# Mutating a nanobody against a Pseudomonas STAS-like domain-containing protein

The target is a STAS-like domain-containing protein from Pseudomonas.

Target sequence: MKPEKVFNVAEYTDTPIGRNSLDGPKNGADYRDNVVVPALVDYQTIKLDFSETIGTTPSFLEEIFGGIIRERILSPAELKRRVIVISKYESVKRNINKYIDEAAAKLN

Starting nanobody, numbered sequentially like the target: EVQLVESGGGLVQPGGSLTLSCAASGSILDVGLFAWYRQAPGKKRELVAEIERSGRAEYMDSVKGRFTISRDNAKNSVYLQMNSLRAEDTAVYYCAANGGQPGKPGKLHWGQGTLVTVSS

A model of the two together, with the target as the first chain:
Amino acid sequence: MKPEKVFNVAEYTDTPIGRNSLDGPKNGADYRDNVVVPALVDYQTIKLDFSETIGTTPSFLEEIFGGIIRERILSPAELKRRVIVISKYESVKRNINKYIDEAAAKLN
Amino acid sequence: EVQLVESGGGLVQPGGSLTLSCAASGSILDVGLFAWYRQAPGKKRELVAEIERSGRAEYMDSVKGRFTISRDNAKNSVYLQMNSLRAEDTAVYYCAANGGQPGKPGKLHWGQGTLVTVSS
């Protein structure tokens, strides 16, 4: 497994908002299934860099991180360690831990 | 065609308040997400706040505690209550909505913007 890959989220979309296909073709579920989860097969750590986007939203982020927990792809500890978000907004980083923990709490 | 119509912008003194409104009309049947963005002169457009259908909201750090986003699902409308306004809040504010017609992928839709000026 390769040590690390950095993804520029703005190359996917500069407006990473929306949860699923009801919100458009560029959405959290699509990014999770077609970018994030495939990368976890090949890389020990991935970094999602939101720096060039015009912002992201709870729906986009929760679908990615909460979705990985709901699908039982990684444990909460593994997800927090292996998928890192780069953002100039501290609220984005802080809220991701909340999405992970809330999704994990609902599994049982 | 889908239209987002913003209202409530204007000139206000520092420390003042404004309420922005945005109504979705046309063929949007079920808005999953509303958001407010803003663009100050010479700056990139940035997310201010969002609200999911459930009422779950998120704010940029600099407006947290001063701005409140809310929505009325029956009216397909979103609101931004802006309190304790500062000069740095001066910008064109844009309503955005993710939503679509039954059986079709949704789109991100934008309003034309409403100007908020915070000045003495």
């Amino acid at each position: 497994m390769k040590p690390e890959k950095v993804f520029n989220v703005a190359e996917y979309t500069d407006t990473p908002i929306g949860r699923n296909s009801l919100d458009g073709p560029k959405n959290g579920a699509d990014y999770r299934d077609n970018v994030v989860v495939p990368a976890l097969v090949d890389y020990q750590t991935i970094k999602l860099d939101f720096s060039e986007t015009i912002g992201t939203t709870p729906s986009f982020l929760e679908e990615i991180f909460g979705g990985i927990i709901r699908e039982r792809i990684l444990s909460p500890a593994e997800l927090k360690r292996r998928v890192i978000v780069i953002s100039k907004y501290e609220s984005v980083k802080r809220n991701i831990n909340k999405y992970i923990d809330e999704a994990a709490a609902k599994l049982n | 065609e889908v239209q987002l119509v913003e209202s409530g912008g204007g000139l206000v003194q520092p420390g003042g308040s404004l309420t922005l409104s945005c109504a979705a009309s046309g063929s949007i049947l079920d808005v999953g997400l509303f958001a407010w963005y803003r663009q100050a002169p010479g700056k990139k457009r940035e997310l201010v706040a969002e609200i999911e259908r459930s009422g779950r909201a998120e704010y940029m750090d600099s407006v947290k505690g001063r701005f409140t986003i809310s929505r009325d699902n029956a009216k397909n409308s979103v609101y931004l209550q802006m309190n304790s306004l500062r000069a740095e809040d001066t910008a064109v504010y844009y309503c955005a909505a993710n939503g679509g017609q039954p059986g079709k992928p949704g789109k991100l839709h934008w309003g034309q913007g409403t100007l908020v000026t915070v000045s003495s």

None of these nanobodies has been made or assayed; every structure and binding effect is a prediction.

## Mutant 1: Glu50Asp

Glu50, in the nanobody's CDR2, hydrogen-bonds to target Thr57 and the backbone of target Ser59. Shortening it to aspartate is predicted to weaken binding. No reliable bound structure emerges, perhaps because the carboxylate now falls short of its partners.

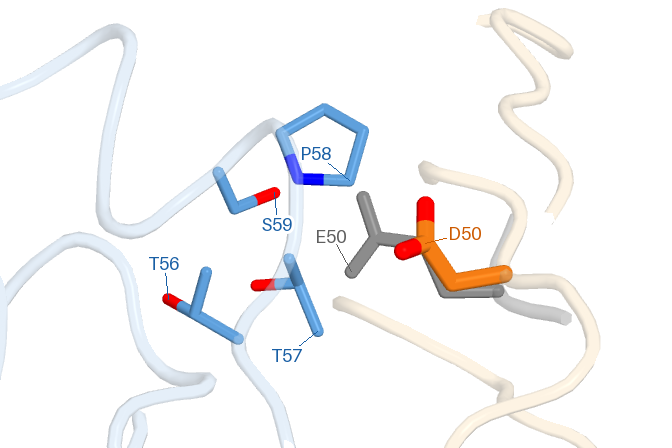
Glu50Asp, with the old side chain gray, the new one orange, and target Thr56, Thr57, Pro58 and Ser59 blue. Dashes in these pictures mark polar contacts in a single prediction; a bond that most other predictions lack is treated as absent in the text.

## Mutant 2: Glu58Asn

Glu58 in CDR2 rests against target Pro58. With asparagine here, the nanobody is a better predicted binder and becomes the working design.

Asn58 keeps that contact, but the nanobody shifts. Its Glu52 and Arg53 meet target Asp23 and Leu22 respectively, while its framework gives up contacts with target Ile54 and Ser91. The gain may reflect this rearrangement more than any single interaction.

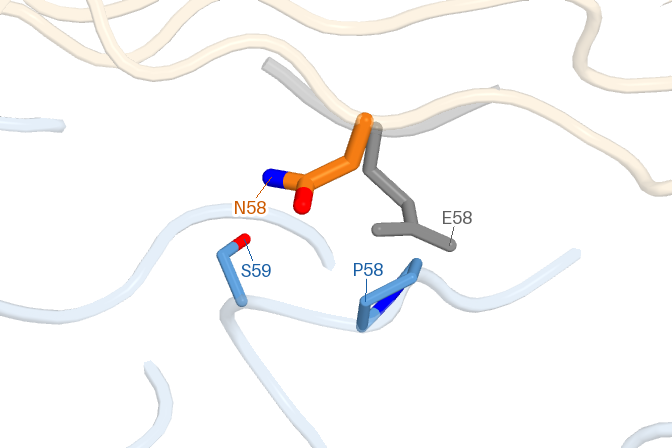
Glu58Asn near target Pro58 and Ser59, with the old binder overlaid on the new pose.

## Mutant 3: Gly32Met

Gly32 in CDR1 only grazes target Leu22 and Asp23. Methionine is expected to hurt badly. The complex can no longer be modelled with confidence, suggesting too little room for a long side chain.

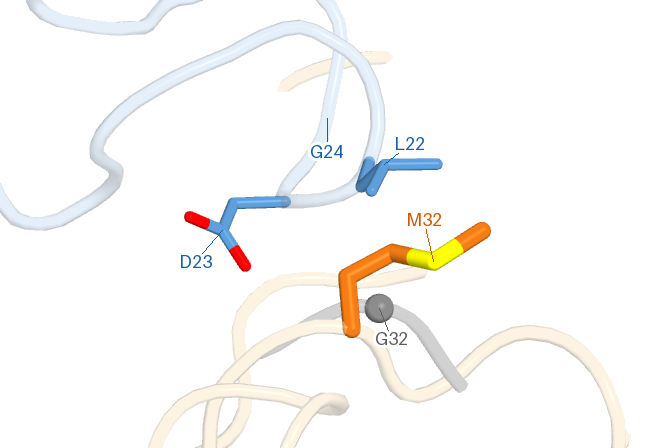
Gly32Met beside target Leu22, Asp23 and Gly24.

## Mutant 4: Asn98Trp

Asn98 in CDR3 brushes target Asp23, Gly24 and Pro25. Replacing it with tryptophan is predicted to be strongly deleterious. The nanobody's placement becomes uncertain, possibly because the rigid indole crowds this target loop.

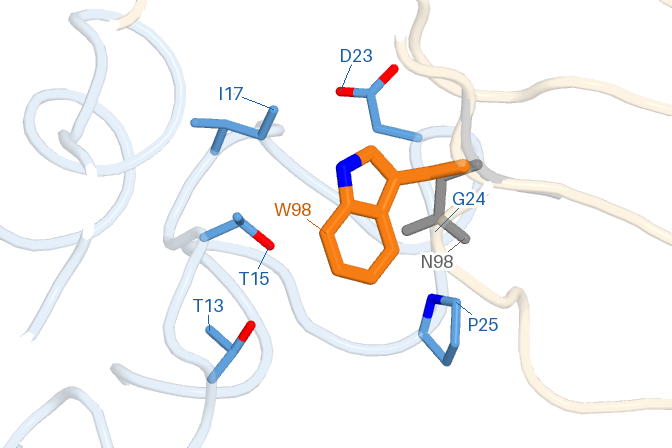
Asn98Trp overlaid on the earlier design's pose, near target Ile17, Asp23, Gly24 and Pro25.

## Mutant 5: Arg53Ala

Arg53 in CDR2 lies against target Leu22, and its backbone hydrogen-bonds to target Asp23. Trimming it to alanine is predicted to strengthen binding, and the mutation is kept. Both contacts survive, so the long, flexible, charged side chain probably costs more than it contributes.

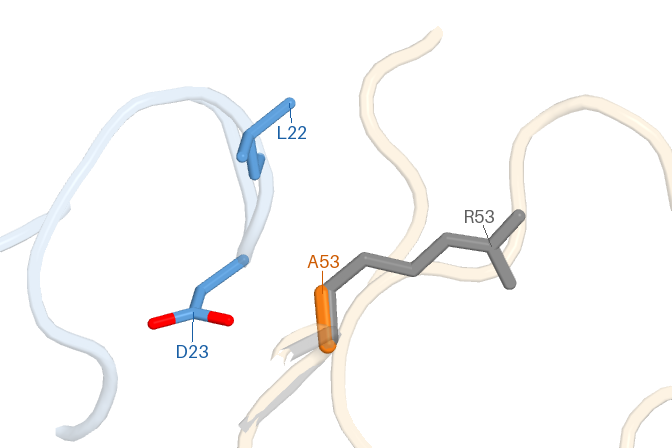
Arg53Ala beside target Leu22 and Asp23.

## Mutant 6: Glu50Tyr

In the working design, Glu50 hydrogen-bonds to target Thr57 and Ser59. Tyrosine makes a poorer predicted binder. It touches both residues and still bonds to Ser59, but loses the bond to Thr57. New hydrogen bonds from nanobody Leu33 and Glu52 apparently cannot make up for the missing carboxylate.

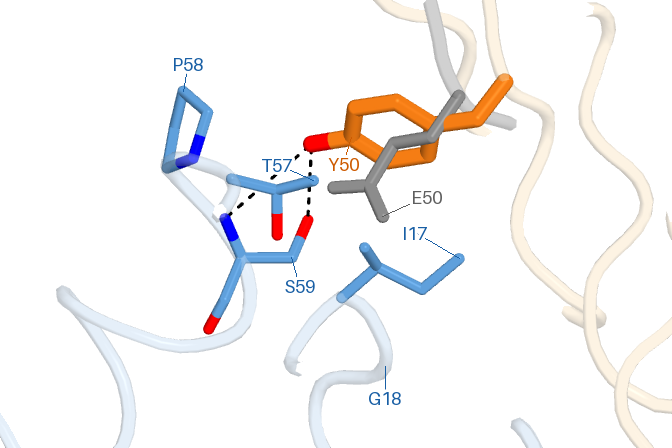
Glu50Tyr among target Ile17, Gly18, Thr57, Pro58 and Ser59.

## Mutant 7: Glu52His

Glu52 in CDR2 forms a salt bridge with target Arg19, touches target Ser59 and sits near the like-charged target Asp23. Histidine is predicted to weaken binding sharply. No dependable pose results, and losing the salt bridge likely outweighs any relief from repulsion.

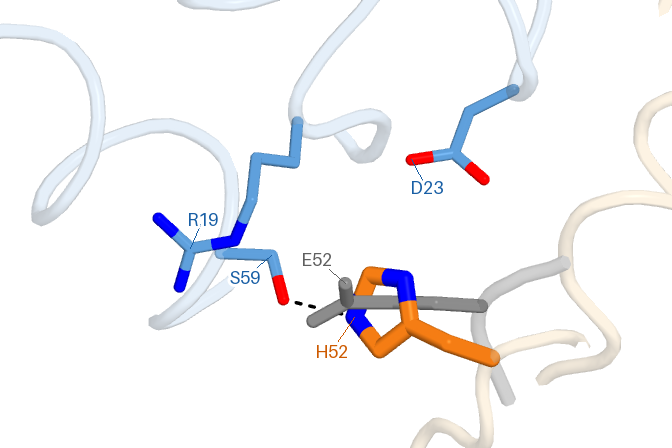
Glu52His with target Arg19, Asp23 and Ser59.

## Mutant 8: Leu33Phe

Leu33 in CDR1 contacts target Ile17 and Asp23. Phenylalanine is expected to help, and it joins the working design. The ring keeps both contacts and reaches target Gly18, while nanobody Glu52 settles against target Arg19. A broad, flat side chain plausibly covers this loop better, since glycine leaves its backbone accessible.

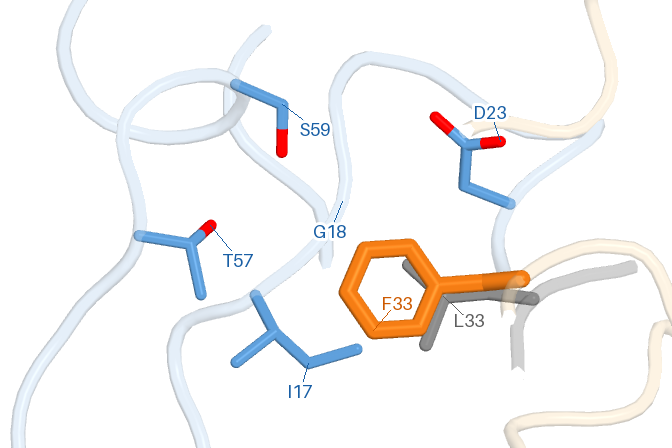
Leu33Phe among target Ile17, Gly18, Asp23, Thr57 and Ser59.

## Mutant 9: Asn98Leu

Nanobody Asn98 now touches target Ile17 and hydrogen-bonds to the backbone of target Asp23. The change to leucine is predicted to be beneficial and is carried forward. Leu98 gives up the hydrogen bond and nestles against target Ile17 and Gly24. It probably offers the isoleucine a hydrophobic partner without tryptophan's bulk.

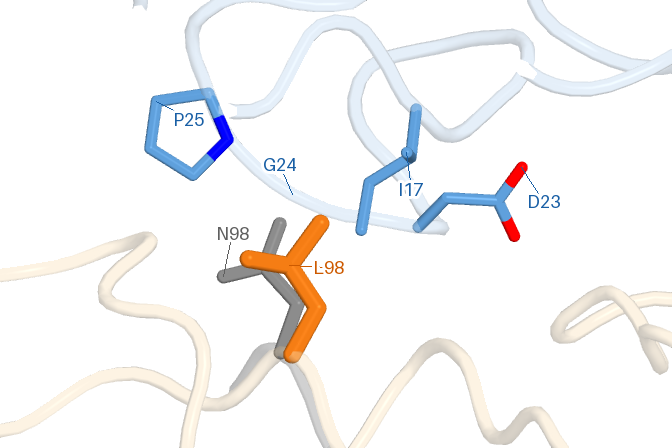
Asn98Leu near target Ile17, Asp23, Gly24 and Pro25.

## Mutant 10: Glu50Ser

Nanobody Glu50 lies against target Thr57 and Ser59 and hydrogen-bonds to both. Serine gives a far poorer predicted binder. Ser50 makes no consistent contact, presumably being too short, and new bonds from nanobody Glu52 and Asn58 to target Ser59 do not compensate.

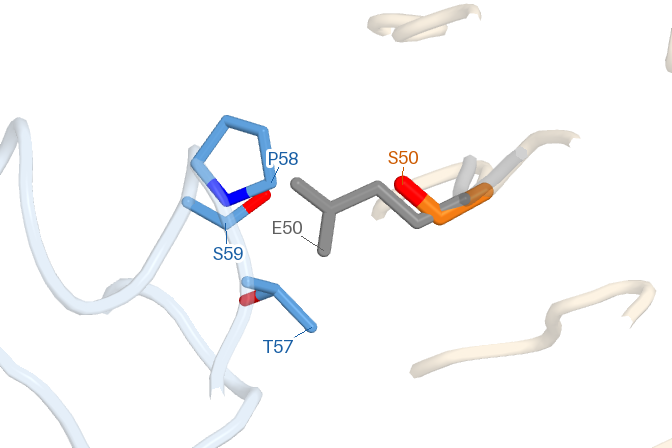
Glu50Ser with target Thr57, Pro58 and Ser59.

## Mutant 11: Glu50Tyr

Tyrosine again replaces the glutamate bonded to target Thr57 and Ser59, now in a nanobody carrying Phe33 and Leu98. This time it is expected to hurt severely. No trustworthy complex is found; the remodelled interface may be less able to accommodate the ring.

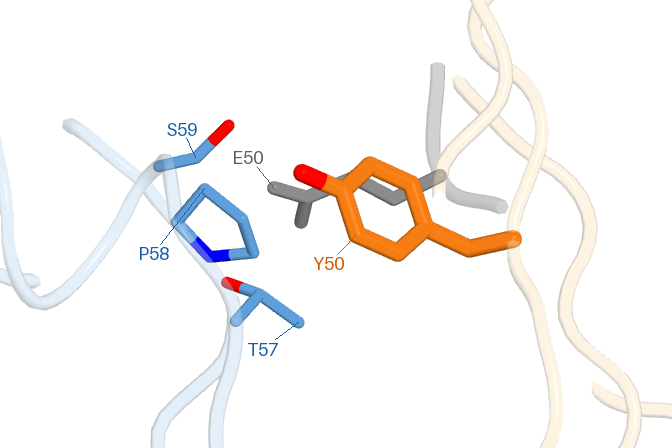
Glu50Tyr beside target Thr57, Pro58 and Ser59.

## Mutant 12: Phe33Asn

Nanobody Phe33 covers target Ile17, Gly18 and Asp23. Asparagine is predicted to weaken binding greatly. It still touches Asp23 and hydrogen-bonds to the Ile17 backbone, but the packing against Ile17 and Gly18 disappears. Nonpolar coverage seems to matter more here than an added polar bond.

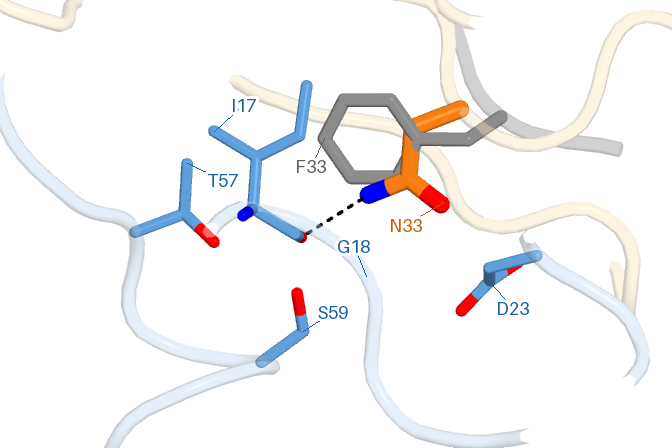
Phe33Asn among target Ile17, Gly18, Asp23, Thr57 and Ser59.

## Mutant 13: Glu52Asp

Nanobody Glu52 touches target Arg19 and Ser59, pairing with the arginine's charge. Aspartate, one methylene shorter, is predicted to be highly deleterious. The binding mode becomes uncertain, which suggests that the salt bridge needs reach as well as charge.

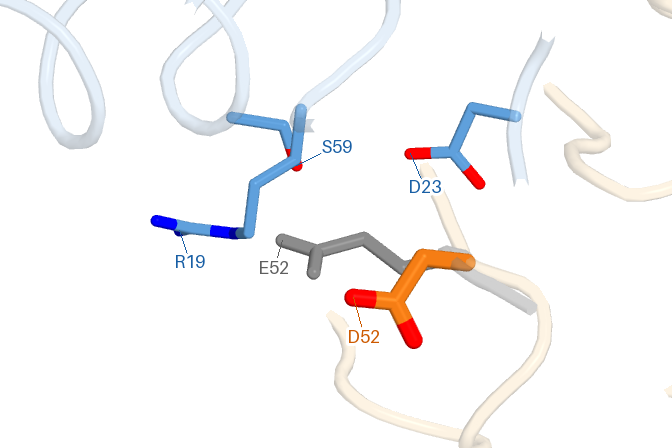
Glu52Asp with target Arg19, Asp23 and Ser59.

## Mutant 14: Arg56Glu

Arg56 in CDR2 puts a positive charge near target Arg19. Reversing it with glutamate is predicted to be roughly neutral, so Arg56 stays. Glu56 makes only glancing contact with Arg19, perhaps too little for the opposite charges to pay off.

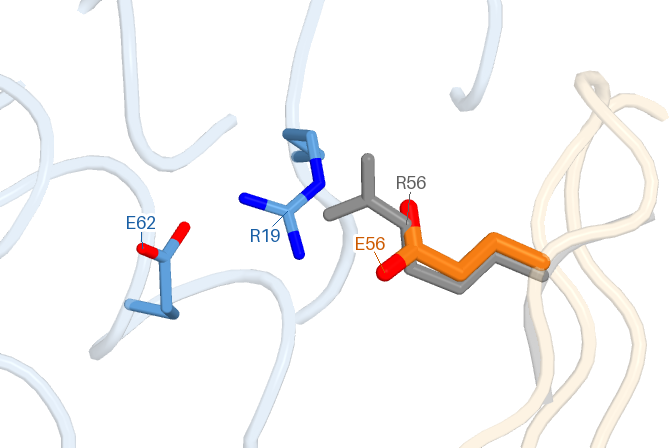
Arg56Glu near target Arg19 and Glu62.

## Mutant 15: Gly32Ala

Nanobody Gly32 skims target Leu22 and Asp23. Adding alanine's methyl group is expected to hurt. Ala32 presses against Asp23, and framework Lys44 meets target Tyr89, so lost contacts do not explain the result. Taken with methionine, it suggests a need for glycine's small size or backbone freedom.

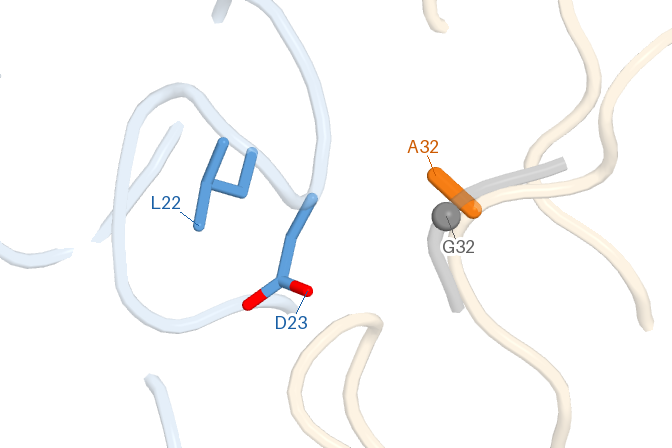
Gly32Ala beside target Leu22 and Asp23.

## Mutant 16: Gly99Val and Gly106Lys

Two CDR3 glycines change together: Gly99, with no lasting target contact, becomes valine, and Gly106, which brushes target Pro25, becomes lysine. The pair is predicted to strengthen binding, and both enter the working design.

Val99 gains no regular partner, while Lys106 leans on target Gly24. Nanobody Phe33 adds a contact with target Thr57 and a backbone-to-backbone hydrogen bond with target Asp23. Replacing glycines may stiffen CDR3, but neither mutation can be credited alone.

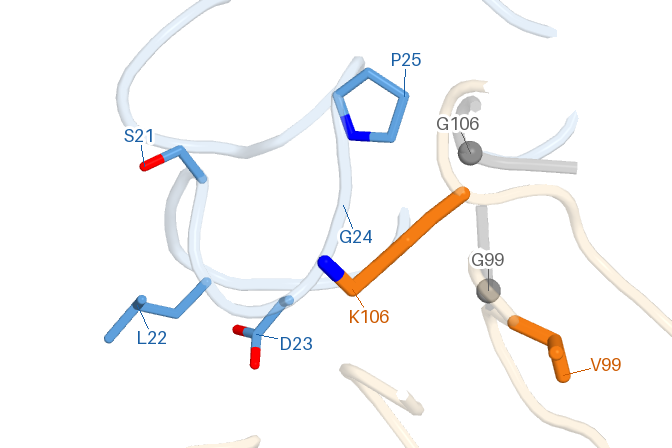
Gly106Lys and Gly99Val with target residues Ser21 through Pro25.

## Mutant 17: Asp30Ser and Lys104Glu

Asp30 in CDR1 becomes serine and Lys104 in CDR3 becomes glutamate; neither original residue consistently touches the target. Binding is expected to stay about the same, and the pair is not kept. The replacements find no stable partners either, which likely explains the indifference.

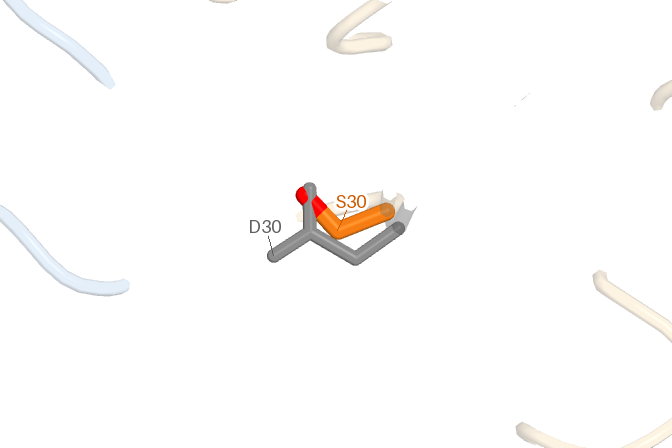
Asp30Ser, with no target residue close enough to draw.

## Mutant 18: Arg56Lys and Leu108Tyr

Nanobody Arg56, now touching target Arg19, becomes lysine, while Leu108 in CDR3, resting on target Thr15 and Ile17, becomes tyrosine. The result is a much poorer predicted binder, with no well-defined pose. Tyrosine may be too large for leucine's place, but the two effects cannot be separated.

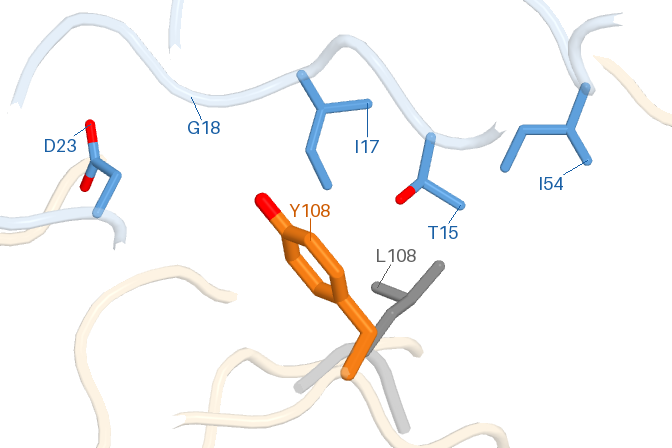
Leu108Tyr among target Thr15, Ile17, Gly18, Asp23 and Ile54.

## Mutant 19: Glu52His

Nanobody Glu52 now contacts target Arg19, Asp23 and Ser59, with its salt bridge intact. Histidine is once more predicted to weaken binding greatly. The pose is again unreliable, supporting the inference that the pairing with Arg19 matters in both backgrounds.

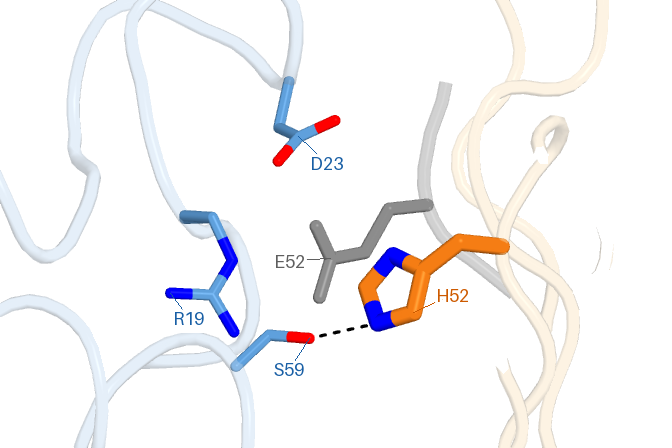
Glu52His near target Arg19, Asp23 and Ser59.

## The final design

The best design is mutant 16, carrying Leu33Phe, Arg53Ala, Glu58Asn, Asn98Leu, Gly99Val and Gly106Lys. It is a far better predicted binder than the starting nanobody, and its interface is modelled with confidence.

Final sequence: EVQLVESGGGLVQPGGSLTLSCAASGSILDVGFFAWYRQAPGKKRELVAEIEASGRANYMDSVKGRFTISRDNAKNSVYLQMNSLRAEDTAVYYCAALVGQPGKPKKLHWGQGTLVTVSS

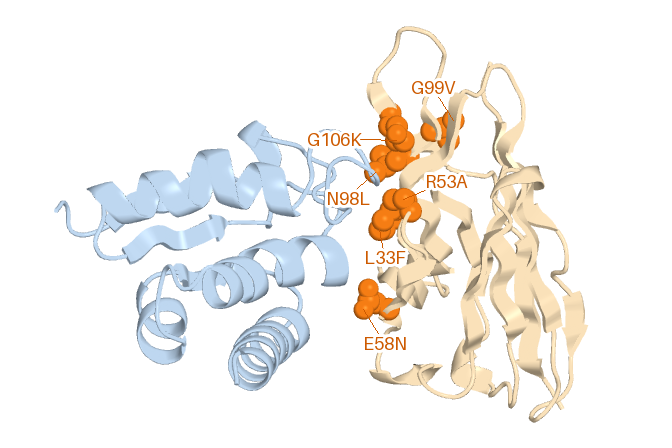
The final complex, with the target pale blue, the binder pale orange and the side chains that differ from the start as orange spheres.

## What this target wants from a binder

The predictions favor two glutamates in CDR2. Glu50 hydrogen-bonds to target Thr57 and Ser59, where a loop meets a helix, and Glu52 forms a salt bridge with target Arg19. Every replacement tried, even aspartate, is expected to hurt.

Around target Ile17, they favor hydrophobic side chains of suitable size: an aromatic ring at nanobody position 33 and leucine at 98, alongside the original Leu108. Next to target Leu22 and Asp23, small residues fare best, with glycine at nanobody position 32 and alanine at 53. Asparagine is preferred to glutamate at nanobody position 58, and Val99 and Lys106 are supported only as a pair.

The predictions argue against giving the nanobody a side chain at 32, asparagine at 33, tryptophan at 98, or Lys56 together with Tyr108. The charge changes tried at its position 56, and jointly at 30 and 104, bring no expected benefit.